The target was a class I SAM-dependent methyltransferase, or possibly one domain of it, from a candidate division KSB1 bacterium.

Target sequence: MVHALREAHRVLKPAGLLIDLRPSAAHRQVGILCAGRCQPLGTVHRNIDDVRAANRAVARIVRAGLFKIEWRVRFDCNRIMDTPAEFQDWWDEFAHKQLDDSILRNIDDALQSNREEKKIFVTTPLVLRSLRKGEEAGLAKIS

Starting minibinder: MSDNYKEFILRLEQPDGFLDIPIKISREAIEKGNEIVIILRSPFEGFAKGIERFAERLRAAGIEVRLIREER

All structures and binding effects described here were computed, not measured.

The first design changed the binder's glutamate 45 to proline, at a loop position with no lasting target contact. The complex was predicted to be about as stable as before, so the starting sequence remained the working design. The proline only grazed the target's Arg79.

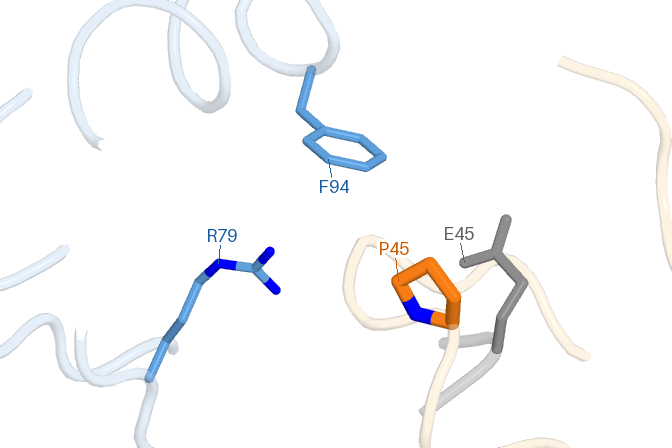
Glutamate 45 to proline near target Arg79 and Phe94, with the old side chain gray, the new one orange and target residues blue. The close-ups each come from a single predicted structure, whose polar contacts are dashed; the discussion ignores those that don't recur across predictions.

Next came isoleucine 36 to valine and phenylalanine 54 to isoleucine. The binder's strand residue Ile36 had rested on target Leu17 and Ile19, while its helical Phe54 brushed Ile19. Predicted stability hardly moved, and neither replacement was kept. The valine met target Leu12 and Lys13 and paired backbones with Leu17, suggesting that the strand could slide without benefit. The new isoleucine made no steady contact.

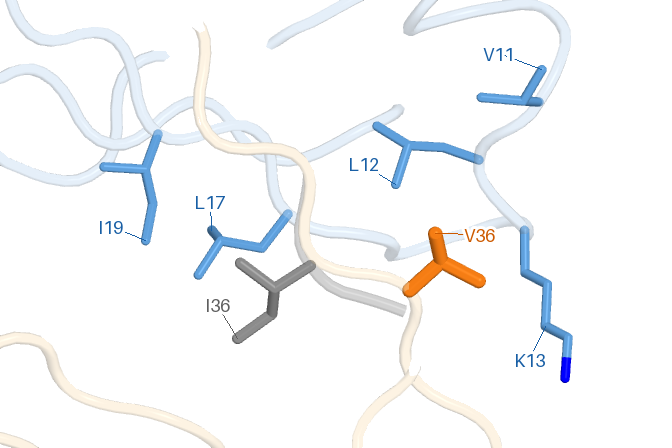
Isoleucine 36 to valine, with target Leu12, Lys13, Leu17 and Ile19.

Glutamine 14 to arginine and asparagine 34 to tyrosine altered binder loop residues that had hydrogen-bonded to target Asn78 and Ala15, respectively. The pair was predicted to destabilize the complex and was dropped. The arginine lay against target Cys77, and the tyrosine skimmed Pro14 and Ala15. Losing both sets of hydrogen bonds may have contributed.

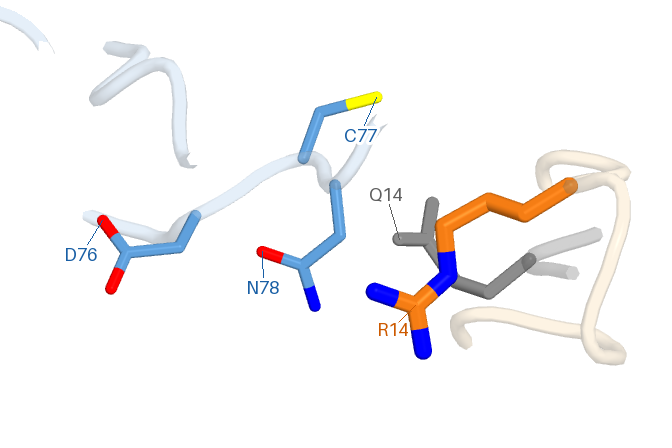
Glutamine 14 to arginine, with target Asp76, Cys77 and Asn78.

Another design combined glutamine 14 to glutamate with glutamate 35 to valine, whose original residue had paired backbones with target Leu17. No appreciable change in stability was predicted, and the working design stood. The new glutamate touched target Cys77 in place of Asn78, and the valine held no contact. The glutamine's hydrogen bonds therefore seemed dispensable here.

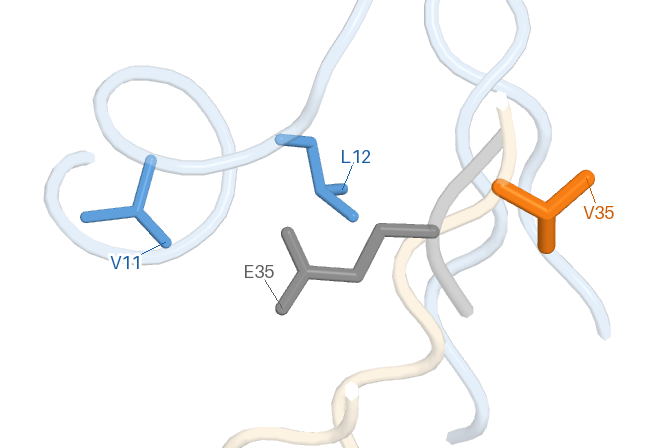
Glutamate 35 to valine, with target Val11 and Leu12.

Aspartate 16 to valine, isoleucine 36 to serine and glutamate 45 to proline were tried together. Of the old residues, only the isoleucine had engaged the target, at Leu17 and Ile19. These replacements were predicted to stabilize the complex, and all entered the working design. The binder's Ser36 hydrogen-bonded to the backbone of target Lys13 and paired with Leu17. Binder Ile38 now lay on target Ala8 and Leu18, Pro45 reached target Phe94, and Val16 stayed clear. A small polar side chain may have secured the shifted strand, though no replacement could be credited alone.

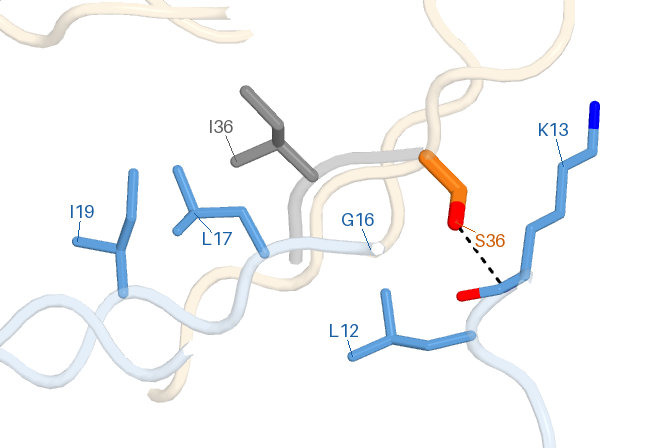
Isoleucine 36 to serine, with target Leu12, Lys13, Leu17 and Ile19.

Isoleucine 38 to valine shortened a binder strand residue nestled among target Ala8, Val11, Leu12 and Leu18. It was predicted to destabilize the complex greatly and was set aside. The valine kept its backbone pairing but lost target Val11. The binder also shifted, weakening its contacts around target Asn78 and Arg79, which may have mattered more than the missing methyl group.

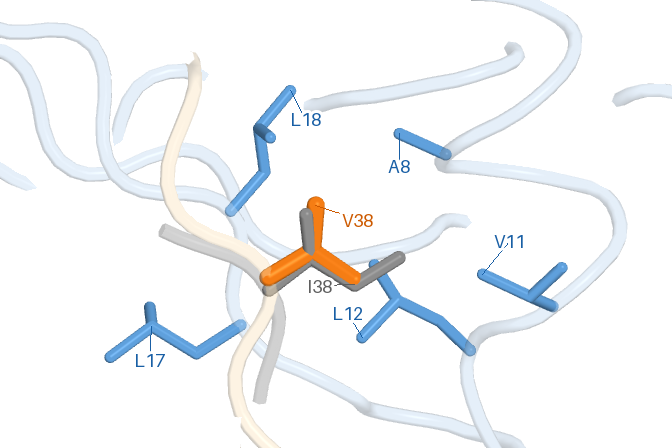
Isoleucine 38 to valine, with target Ala8, Val11, Leu12 and Leu18.

Isoleucine 38 to valine was then paired with arginine 41 to isoleucine, at a strand position then without steady target contact. Predicted stability matched that of the working design, which was retained. The valine again lost target Val11, and the new isoleucine made no lasting contact. The contacts did not explain why the valine was now tolerated.

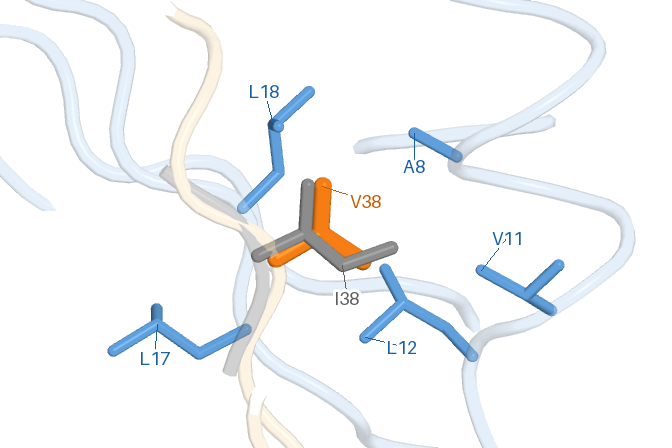
Isoleucine 38 to valine in the paired design, with target Ala8, Val11, Leu12 and Leu18.

Serine 26 to valine accompanied glycine 33 to tyrosine. The serine had been free of the target, while the loop glycine's backbone bonded to target Lys13. A large destabilization was predicted, and both were discarded. The binder could not be placed reliably. The loop may have needed glycine's flexibility, but the valine's effect was not separated.

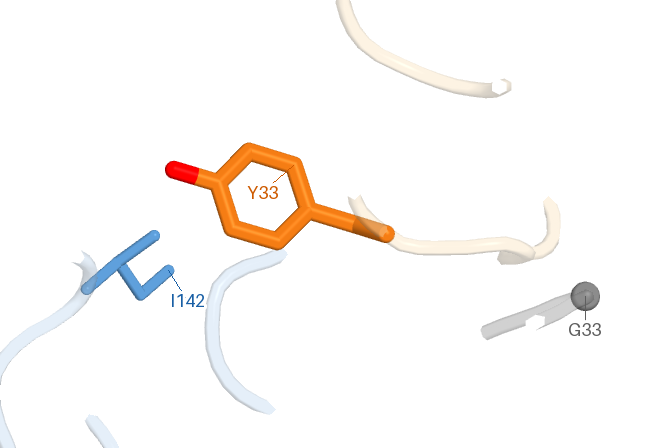
Glycine 33 to tyrosine, laid onto the earlier design's pose, with target Ile142.

The following design carried glutamine 14 to leucine, glutamate 35 to proline and glutamate 64 to proline. The glutamine had bonded to the backbone of target Asp76 and Asn78, and the glutamates had formed salt bridges with target Arg132 and Lys13, respectively. Together they were predicted to destabilize the complex, so none was kept. The leucine met target Phe75, binder Pro35 touched target Val11 and paired with Lys13, and binder Pro64 made no contact. These gains apparently did not offset the lost polar interactions.

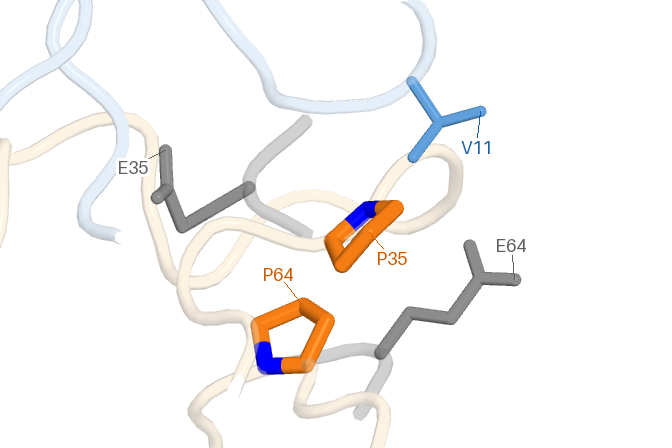
Glutamate 35 to proline and glutamate 64 to proline, with the old binder laid onto the new pose and target Val11.

Glutamate 35 to aspartate and glutamate 64 to tyrosine changed the same two salt-bridging residues. The prediction was a sharply destabilized complex, and the working design stayed. The shorter aspartate only brushed target Lys13 and Gly16, and the tyrosine found no partner. Both bridges had gone with little in return, a possible cause.

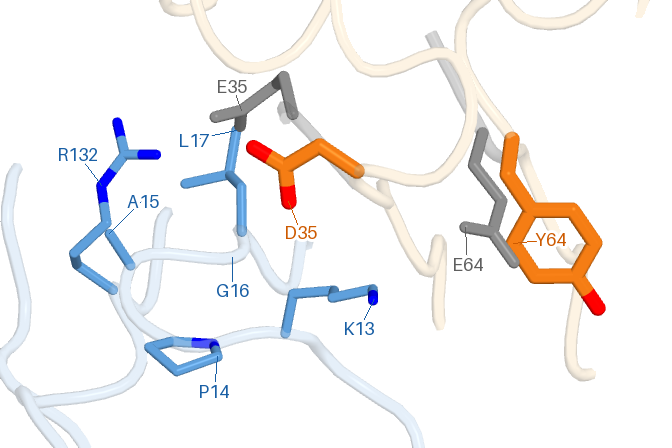
Glutamate 35 to aspartate and glutamate 64 to tyrosine, with target Lys13, Gly16 and Arg132.

Asparagine 34 to leucine, at a position grazing target Lys13, was combined with isoleucine 38 to asparagine, in the hydrophobic patch around target Leu18. This design was predicted to destabilize the complex and went no further. The leucine remained peripheral. The new asparagine bonded to the backbone of target Ala8 but lost Val11 and Leu18, and an amide probably suited these nonpolar surroundings poorly.

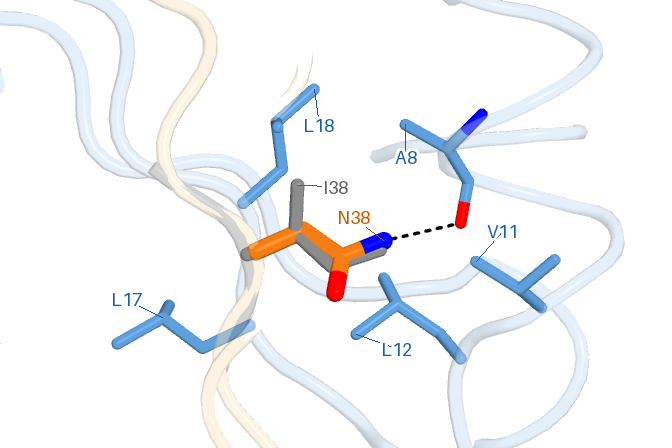
Isoleucine 38 to asparagine, with target Ala8, Val11, Leu12 and Leu18.

Glycine 33 to proline and serine 36 to isoleucine replaced two binder residues that hydrogen-bonded to target Lys13. They were predicted to destabilize the complex severely and were not adopted. The proline kept its backbone bond, but the isoleucine returned to target Leu17 and Ile19, and binder Val37 took over the patch at target Ala8. The strand seemed to have slipped back to its starting alignment, although proline's rigidity could also have contributed.

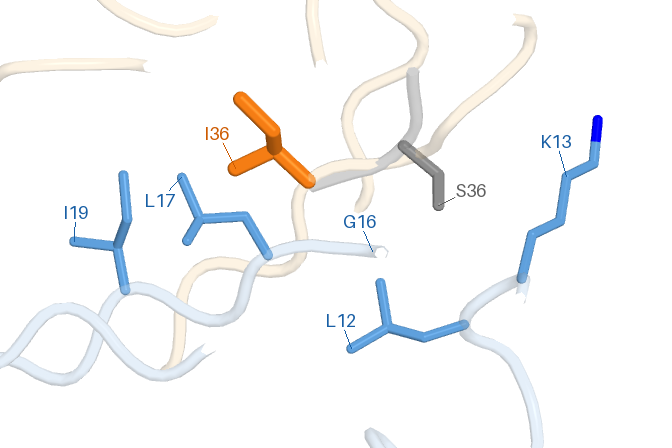
Serine 36 to isoleucine, with target Lys13, Leu17 and Ile19.

Glutamate 35 to methionine removed the binder's salt bridge to target Arg132. The replacement was predicted to stabilize the complex and joined the working design. The methionine lay across target Gly16 and Leu17, and binder Asn34 paired backbones with target Ala15. Nonpolar contact here apparently outweighed the salt bridge.

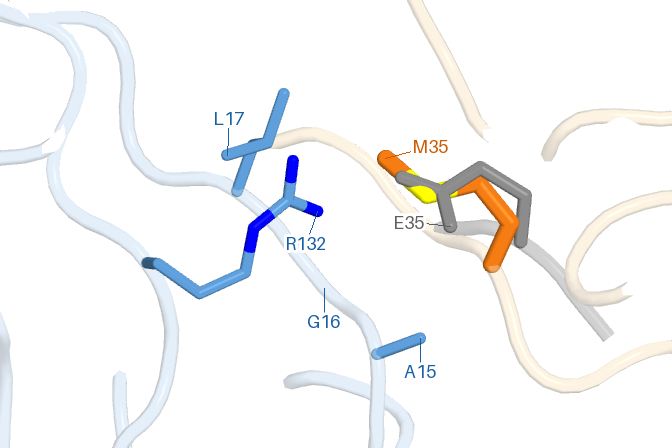
Glutamate 35 to methionine, with target Gly16, Leu17 and Arg132.

Leucine 19 to tyrosine enlarged a binder strand residue resting on target Phe75. With predicted stability essentially unchanged, the leucine stayed. The tyrosine touched the same ring and gained no new partner.

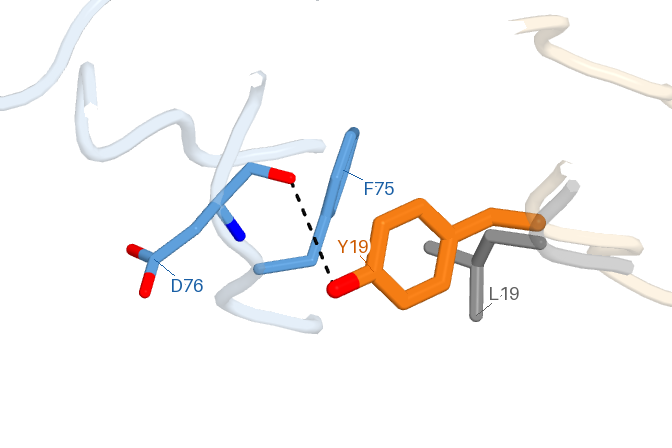
Leucine 19 to tyrosine, with target Phe75 and Asp76.

Arginine 41 to valine came with serine 42 to glycine. The arginine had grazed target Leu21, while the serine paired backbones with it and touched Arg22. The two were predicted to stabilize the complex and were carried forward. The glycine kept the pairing, and the valine stayed marginal. Binder Phe44 gained target Leu21 and Arg22, and binder Ile51 also reached Leu21. Smaller side chains may have let these neighbors settle closer.

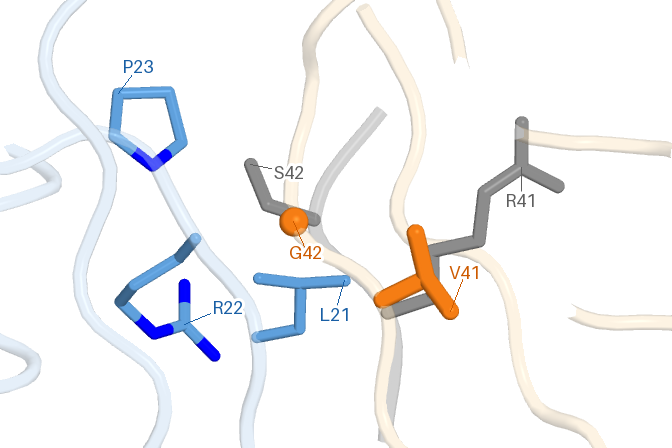
Serine 42 to glycine and arginine 41 to valine, with target Leu21, Arg22 and Pro23.

Leucine 19 to valine, alanine 29 to valine and asparagine 34 to aspartate followed. The leucine had rested on target Phe75, the helical alanine had brushed target Ala15, and the asparagine had paired backbones with it. The set was predicted neither to stabilize nor to destabilize the complex, and was left out. Each new residue kept the same partner, with binder Val29 making fuller contact, so little had changed.

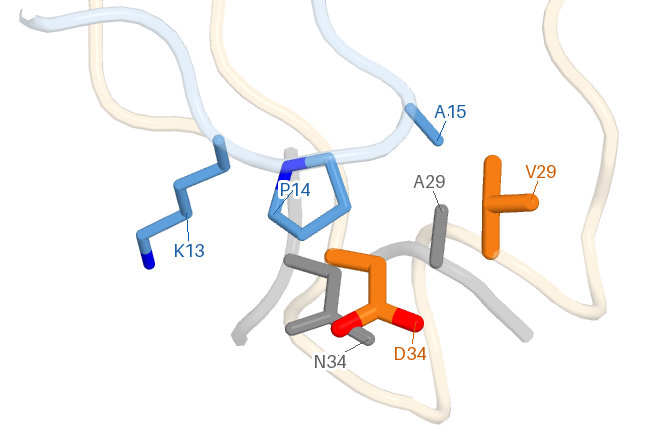
Asparagine 34 to aspartate and alanine 29 to valine, with target Lys13, Pro14 and Ala15.

Methionine 35 to leucine altered the binder residue covering target Gly16 and Leu17. Stability was predicted to be similar, and the methionine was retained. The leucine leaned on target Ala15 instead, apparently an equivalent nonpolar contact.

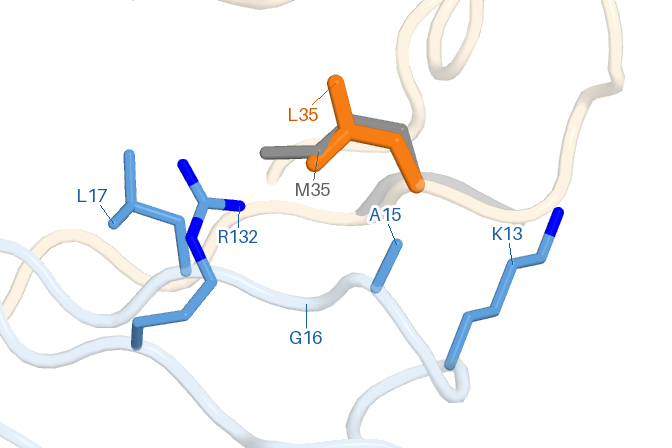
Methionine 35 to leucine, with target Ala15, Gly16 and Leu17.

The best design overall carried Val16, Met35, Ser36, Val41, Gly42 and Pro45. It was predicted to stabilize the complex greatly relative to the start, with a confidently modelled interface.

Final minibinder: MSDNYKEFILRLEQPVGFLDIPIKISREAIEKGNMSVIILVGPFPGFAKGIERFAERLRAAGIEVRLIREER

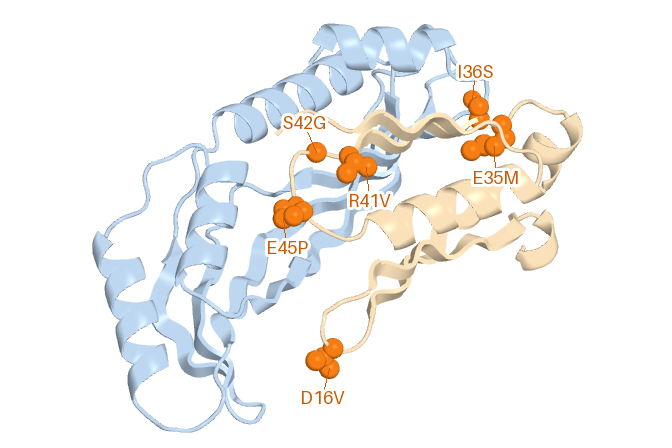
The final complex, with the target pale blue, the binder pale orange and side chains differing from the start as orange spheres.

The predictions favored a binder strand paired with the target's Leu17 to Leu21, held by the backbones of binder Ser36, Ile38, Leu40 and Gly42. On the binder, they preferred methionine or leucine at 35, a small hydrogen-bonding residue at 36, isoleucine at 38 against target Ala8, Leu12 and Leu18, and valine with glycine at 41 and 42. Hydrophobic binder residues 12, 19 and 21 covered target Phe75, with latitude in size at 19, while binder Phe44 and Phe47 covered target Leu126. Designs with a polar residue at 38, isoleucine restored at 36, a substitute for Gly33, or both Glu35 and Glu64 replaced were disfavored, although each of those changes was tested only alongside another.